# Tuning a minibinder against an archaeal prefoldin alpha subunit

The target is prefoldin subunit alpha from a Candidatus Aenigmatarchaeota archaeon. The site combines a pair of strands, the loop joining them and the helical surface alongside.

Target sequence: MEEKEREAIIQYSHLQAKLEALLKEREEILEKIEEISDTISSLEELRENVDSLFSIGSGVYCKGKITEEKFLVNIGAGVLLELDKKKASEILSKRIDILRKATSEIDKEISNIVSQQERLAEVIRRVRK

Starting minibinder, 63 residues: SRRYAFDLDGDDAEFAAMFELPDELDLDLAAEAHDIVERYFGAPVTAEPVEIRGRPRIIFRLQ

Backbone model:
């Protein structure tokens, strides 16, 4: 009885650590999705020759205007794709779809862990009685 | 070749995997990237080698 309780408590604790790591990963992916969504919105708003602010990074902005509605999309390995708004948005939306699928897989694993923890909590409650 | 003052440094691993590109691309082997991009879009593209912040890059454009 005491050994069963000890084993269940240890396993519950290991599952809790894994759960916390998965929740953090899920949050990071959701932040990436929001960032990409904001980029898509910015692409839809940009127009040729309209005064705009462009982020250089670290809170620094420069004033400017785009000279054409063509955008360079970095896809890695030193490759850029020159695309119009529609195609650039479509590629970014596909990236969001990939990230959403990743969150769906994380959610399945979280659900499994929560179910296991619920069963362990019942074991612990029964032993203590 | 055209030169640009700014470069968005860094790759998104999930995005690069979508295109199945190698981790590094030799510009002498740019034909492989050309084929991958044309296959993805199902349409011909043109290639323009450029230099961005002293680094060689390739821009592909849909026809």
């Amino acid at each position: 009885m005491e050994e069963k309780e000890r084993e269940a408590i240890i396993q519950y604790s290991h599952l809790q650590a894994k759960l916390e790591a998965l929740l953090k990963e899920r949050e990071e992916i959701l932040e990436k999705i929001e960032e990409i969504s904001d980029t898509i919105s910015s692409l839809e708003e940009l127009r040729e020759n309209v005064d705009s602010l462009f982020s250089i990074g670290s809170g620094v902005y420069c004033k400017g205007k785009i000279t054409e509605e063509k955008f360079l999309v970095n896809i890695g390995a030193g490759v850029l794709l020159e695309l119009d708004k529609k195609k650039a948005s479509e590629i970014l939306s596909k990236r969001i779809d990939i990230l959403r699928k990743a969150t769906s897989e994380i959610d399945k694993e979280i659900s499994n862990i929560v179910s296991q923890q619920e069963r362990l909590a019942e074991v612990i409650r029964r032993v203590r009685k | 070749s055209r030169r640009y003052a700014f470069d968005l440094d860094g790759d998104d691993a999930e995005f690069a995997a979508m295109f199945e590109l190698p981790d590094e691309l030799d510009l002498d082997l740019a034909a492989e990237a050309h084929d991958i991009v044309e296959r993805y879009f199902g349409a011909p593209v043109t290639a323009e080698p450029v230099e961005i912040r002293g680094r060689p890059r390739i821009i592909f454009r849909l026809q």

All structures and binding effects described here are computed, and none has been measured.

At the start, the binder's second strand pairs with the target's backbone at G78, L80 and E82. Binder F15 and F19, in the first helix, lie against a largely hydrophobic patch that includes target I75, L81 and I91. Binder V37 and F41, in the second helix, also meet target L81. Each mutant is made from the running best and compared with it.

## L25→R

Putting arginine at this binder loop position leaves predicted binding essentially unchanged. The leucine only grazes target A77 and V79, and the arginine finds no lasting partner, so there is probably little to lose. Binder F15 also slips off target N74. The change is not kept.

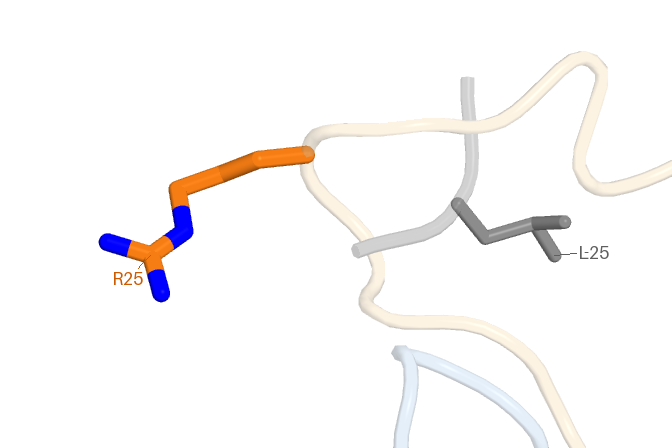
L25→R, with no target residue near enough to draw; close-ups show the old side chain in gray, the new one in orange and target residues in blue. Only one of the repeated predictions is pictured each time, with dashes for its possible hydrogen bonds; the text goes by what most predictions agree on, which may be fewer bonds.

## R61→V

This mutant, in the binder's second strand, ranks lower. R61 rests against target E82 and forms a salt bridge with it, whereas the valine mutant cannot be placed reliably. Valine suits strands, but it is short and uncharged, so losing the charge pair is the likely cost. R61 stays.

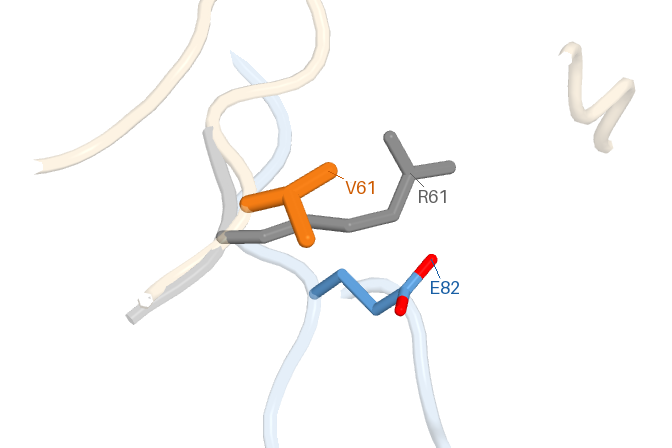
R61→V beside target E82.

## G10→S

Predicted binding is about the same with serine at this position in the first helix. Neither residue holds a contact with the target, which may be why the added hydroxyl makes little difference. The starting design remains the running best.

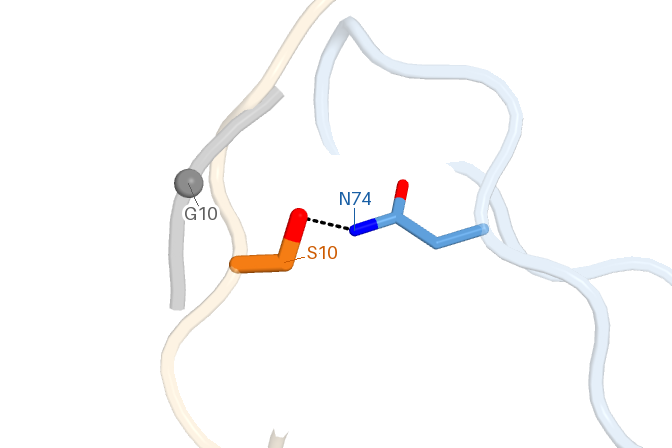
G10→S, shown with target N74.

## F15→L

Swapping this first-helix phenylalanine for leucine has a neutral predicted effect. F15 touches target N74, I75, I91 and R95, while leucine keeps only I75 and R95. A smaller hydrophobic side chain apparently does enough here, a reminder that a residue with many neighbours can still be replaceable. F15 is retained.

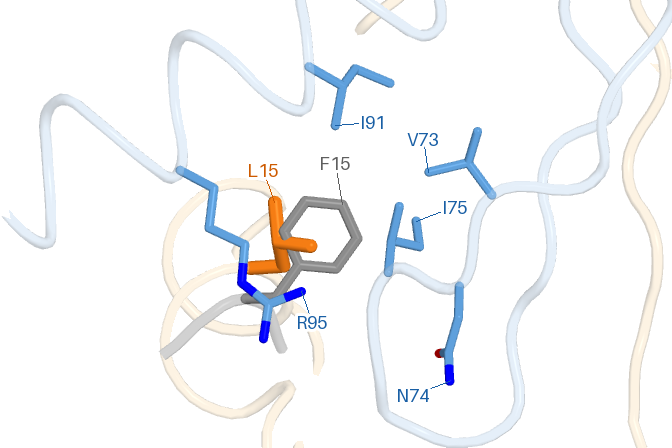
F15→L among target V73, N74, I75, I91 and R95.

## I59→F

Phenylalanine at this second-strand position is predicted to boost binding greatly. The isoleucine lies against target L72 and L80, and the new ring touches only L72, so the local contacts don't explain the gain.

The whole binder shifts, however. Its Y4 now meets target L99 and A102, while its F15 leaves target N74, I75 and R95. Binder D7 also ends up near target E105, a potentially repulsive pairing of acids. The benefit may come from the new seating as a whole, which brings the binder's N-terminal stretch onto the target helix. This mutant becomes the running best.

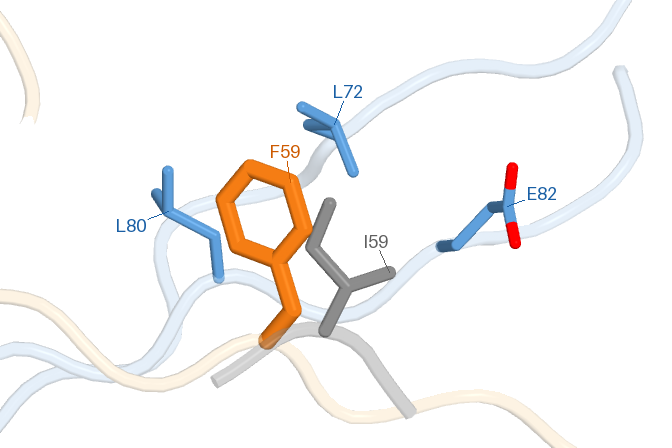
I59→F with target L72, L80 and E82.

## V37→T

Predicted binding is much weaker after this change in the second helix. V37 sits against target L81, and the mutant has no dependable binding geometry. Threonine is nearly the same shape, with a hydroxyl replacing a methyl, so polarity in a hydrophobic spot is the probable problem. Valine stays.

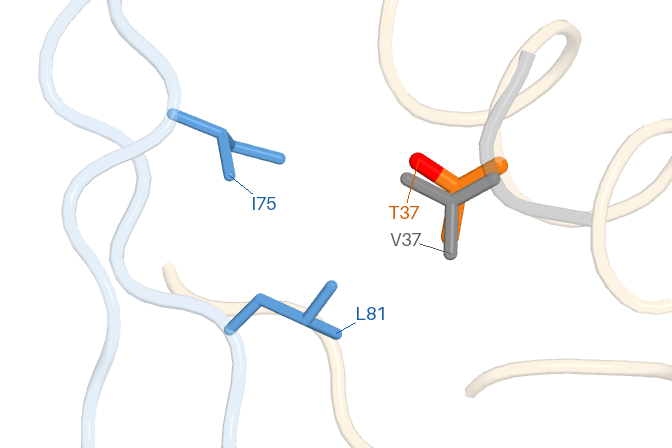
V37→T laid onto the earlier pose, with target I75 and L81.

## I58→V

Shortening this second-strand residue gives a mutant that ranks far lower. I58 makes backbone hydrogen bonds with target G78 and L80; with valine, the binder's placement becomes uncertain. Valine could make the same bonds, so these contacts don't account for the loss. Perhaps the full isoleucine side chain helps hold the strand in position. The change is dropped.

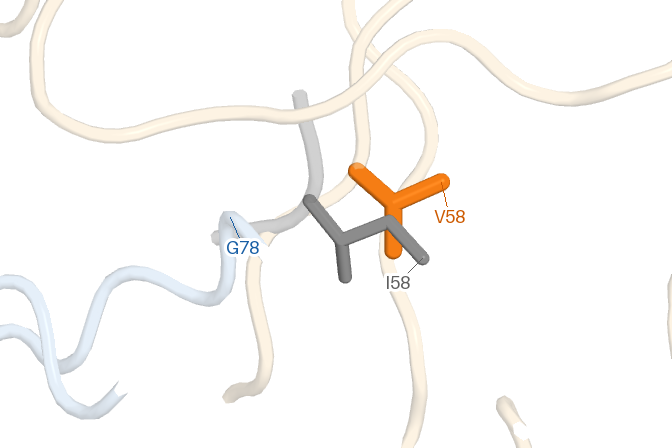
I58→V next to target G78.

## F60→I

The predicted effect of isoleucine at this position in the same strand is strongly negative. F60 pairs its backbone with target L80 and E82 while its ring covers I75, V79 and L81. No convincing complex emerges for the mutant. The smaller, branched side chain probably cannot fill the space the ring occupies, and F60 remains.

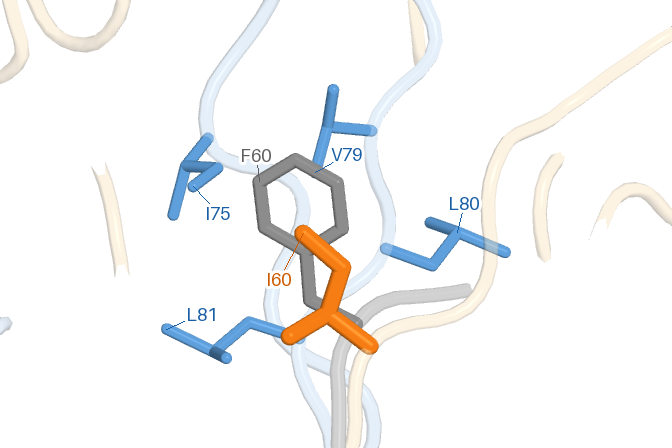
F60→I against target I75, V79, L80 and L81.

## R61→F

Predicted binding is sharply reduced when phenylalanine replaces this strand arginine. The ring cannot reproduce the salt bridge to target E82, and the mutant finds no well-defined seat. Both a small and a large hydrophobic residue have now ranked lower here, which suggests that the positive charge matters more than bulk. Arginine is kept.

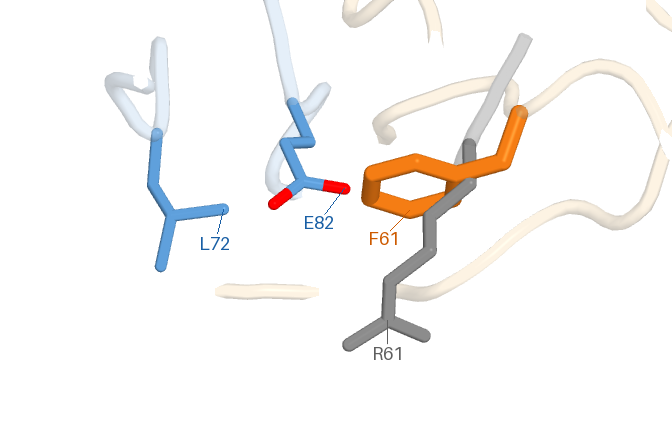
R61→F overlaid on the earlier pose, with target L72 and E82.

## I58→E

Glutamate in the second strand also ranks far lower. The backbone pairing of I58 with target G78 and L80 gives way to an unreliable model. Glutamate is charged and a poorer strand former, but since valine also loses heavily, the position seems to need isoleucine's size as well as its hydrophobicity. The running best stands.

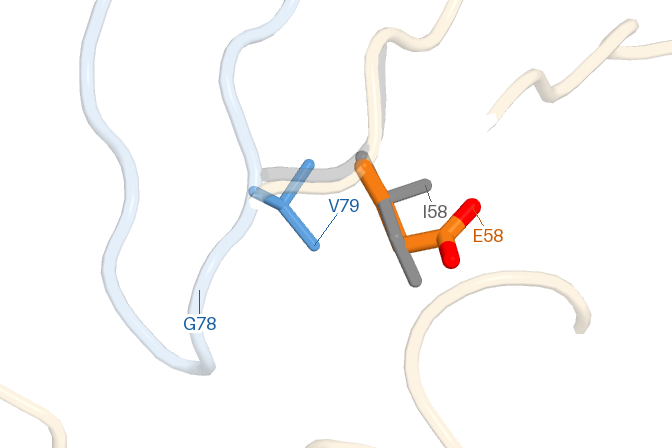
I58→E near target G78 and V79.

## R57→Y

With tyrosine at this second-strand position, predicted binding is improved. The arginine leans on target G78, whereas the tyrosine lies on L80, plausibly because a flat ring covers a leucine well. Elsewhere, binder D12 picks up target I98, and binder D7 is no longer close to the like-charged target E105. Any of these could contribute. Y57 is carried forward with F59.

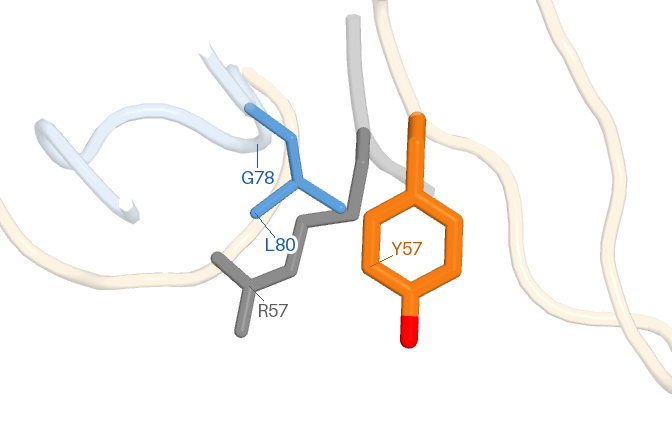
R57→Y alongside target G78 and L80.

## F19→E

This first-helix change is predicted to diminish binding severely. In the running best, F19 nestles among target I75, I91 and R95. The glutamate instead forms a salt bridge with target K32, and the binder shifts.

Binder F6 now reaches target A77 and V79, and binder D7 bonds to the backbone of target I75. Meanwhile, binder D12 loses target I98 and its salt bridges to K94 and K101. The new contacts apparently fail to repay the loss of these and of the ring's packing, so F19 stays.

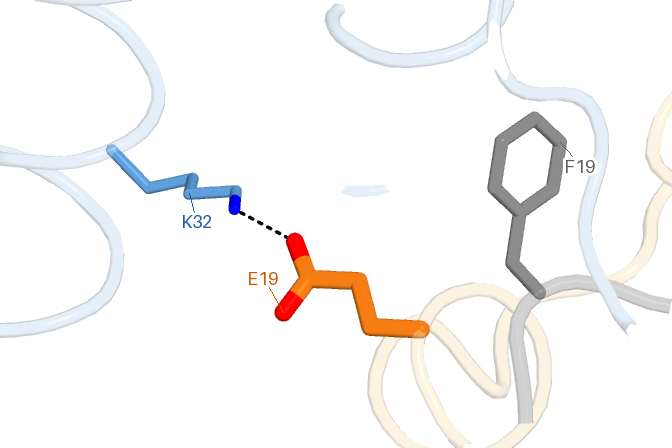
F19→E with target K32, the old binder laid onto the new pose.

## E14→N

Asparagine at this first-helix position makes predicted binding much weaker. Although E14 pairs with target K32 in the starting design, it has no persistent target contact in the running best. The mutant cannot be positioned with confidence, and the contacts don't say why. One possibility is that asparagine, a poor helix former, unsettles the binder itself. The change is discarded.

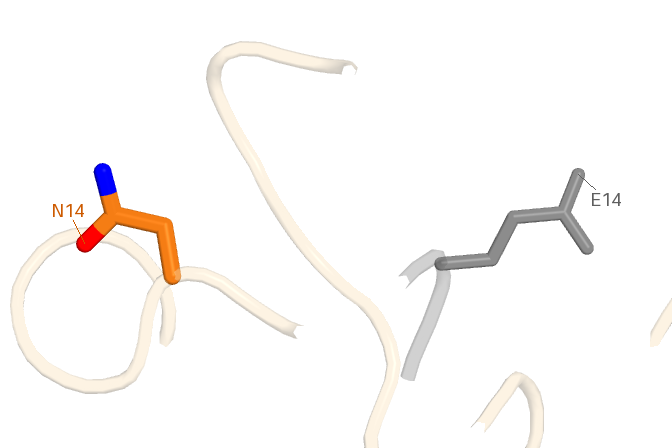
E14→N laid onto the earlier pose, with no target residue close enough to show.

## A16→F

A phenylalanine in place of this first-helix alanine ranks higher. Alanine reaches only target I98, while the ring keeps that contact and adds I91, K94 and R95. It probably fills spare room on the target helix, where the long carbon stems of lysine and arginine offer packing surface beside the isoleucines.

Binder R3 also gains a salt bridge to target E25 and contacts with A102 and I106. In exchange, binder D12 gives up target I98 and K101, and binder F15 leaves target K94. F16 joins Y57 and F59 in the running best.

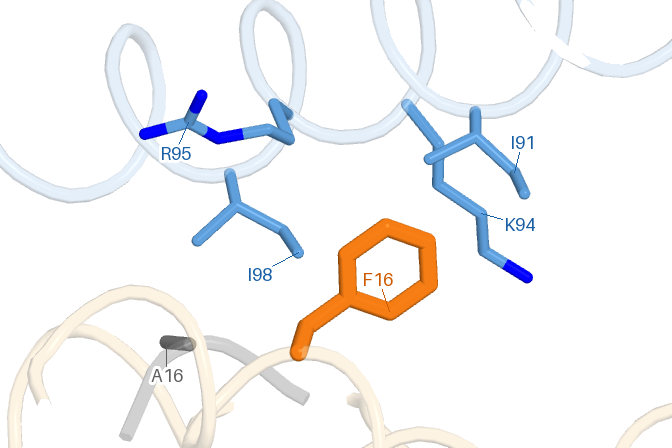
A16→F among target I91, K94, R95 and I98.

## D23→L

The predicted effect of this binder loop change is heavily negative. D23 makes a backbone hydrogen bond with target G78, and the leucine mutant has no trustworthy arrangement on the target. That bond does not directly involve the side chain, but aspartate often stabilizes turns and may help shape this loop. D23 is retained.

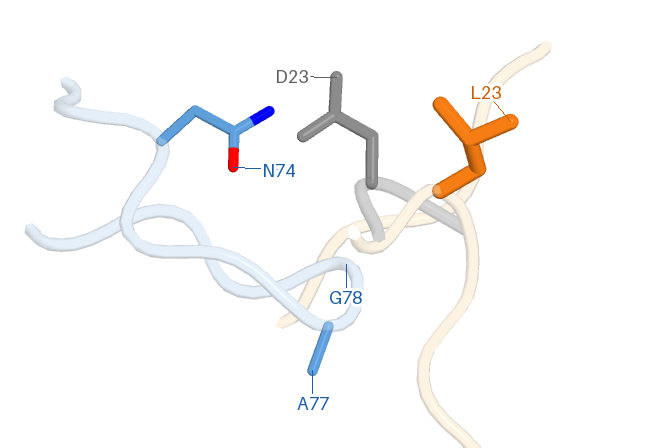
D23→L overlaid on the earlier pose, with target N74, A77 and G78.

## F19→M

Methionine at this first-helix position ranks far lower. By now F19 is surrounded by target V73, I75, I91 and R95, and without it the binding mode is unclear. Methionine is hydrophobic but flexible. Taken with the glutamate result, this suggests that the patch needs the breadth and rigidity of a ring. Phenylalanine stays.

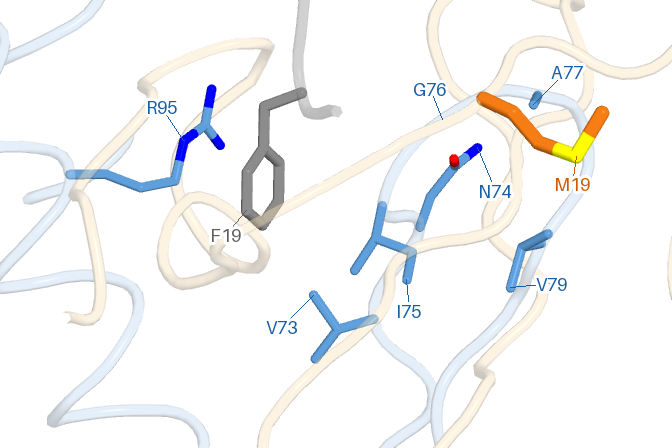
F19→M laid onto the earlier pose, with nearby target residues including V73, I75, V79 and R95.

## R3→K

Predicted binding is roughly unchanged with lysine in the binder's N-terminal loop. R3 forms salt bridges with target E25 and E109 and lies along A102 and I106, yet lysine holds none of these. Binder D12 also loses its bridge to target K94, while binder L21 gains target G76. Exposed salt bridges may be worth less than they look, since water competes for them. The change is not adopted.

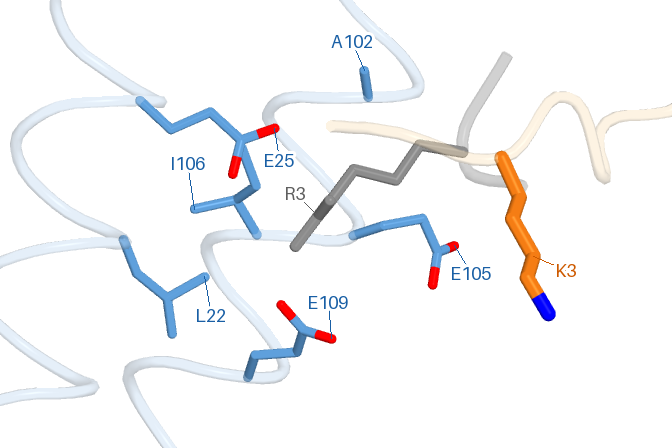
R3→K with target L22, E25, A102, E105, I106 and E109.

## R3→F

Phenylalanine at the same position leaves predicted binding greatly reduced. It cannot pair with target E25 or E109, and no reliable complex is found. Since lysine is tolerated without fixed contacts, a flexible positive side chain near this acidic patch may matter more than any particular bridge. R3 remains.

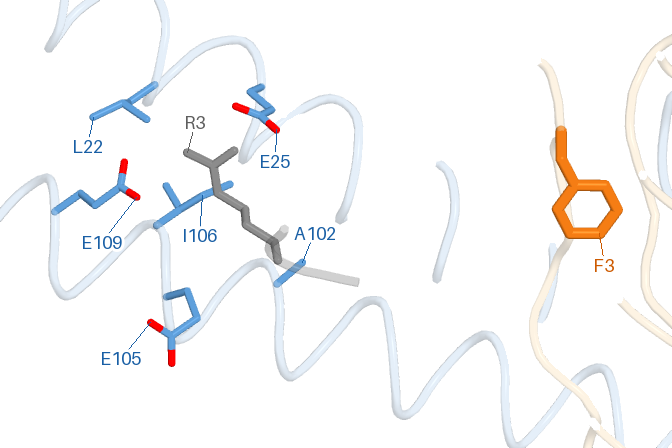
R3→F overlaid on the earlier pose, with target L22, E25, A102, E105, I106 and E109.

## The final design: A16→F, R57→Y and I59→F

The best design overall carries these three changes. It ranks far higher than the start, and its interface is predicted with confidence.

Final sequence: SRRYAFDLDGDDAEFFAMFELPDELDLDLAAEAHDIVERYFGAPVTAEPVEIRGRPYIFFRLQ

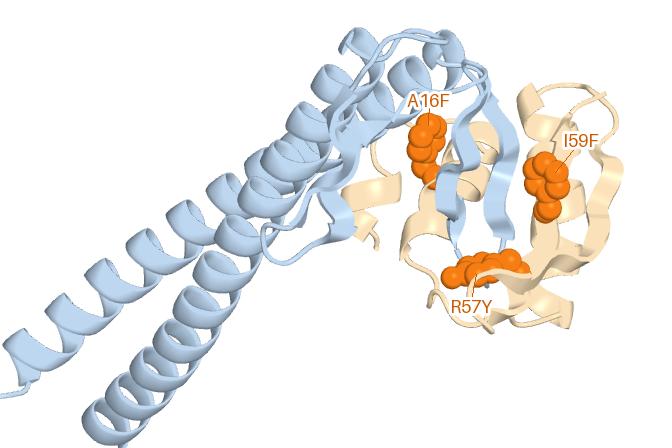
The final complex, with the target in pale blue, the binder in pale orange and the side chains from A16→F, R57→Y and I59→F as orange spheres.

## What this target wants from a binder

The predictions favor a binder strand paired with the backbone of target G78, L80 and E82, with isoleucine at binder position 58 and phenylalanine at 60. Around that pairing, they favor aromatic residues at 57 and 59, over target L80 and L72, and arginine at 61 opposite target E82.

On the first helix, they favor phenylalanine at 16, against target I91, K94, R95 and I98, and at 19, against V73, I75, I91 and R95. Binder position 37 does better nonpolar beside target L81, and position 3 does better positively charged near target E25 and E109.

The changes tried at binder positions 10, 15 and 25 are tolerated, at least in the starting design. The predictions argue against trimming I58 or F60, replacing the ring of F19, adding polarity at 19, 37 or 58, and putting hydrophobic residues at 3 or 61. They also favor keeping E14 and D23, whose side chains may support the binder's own shape.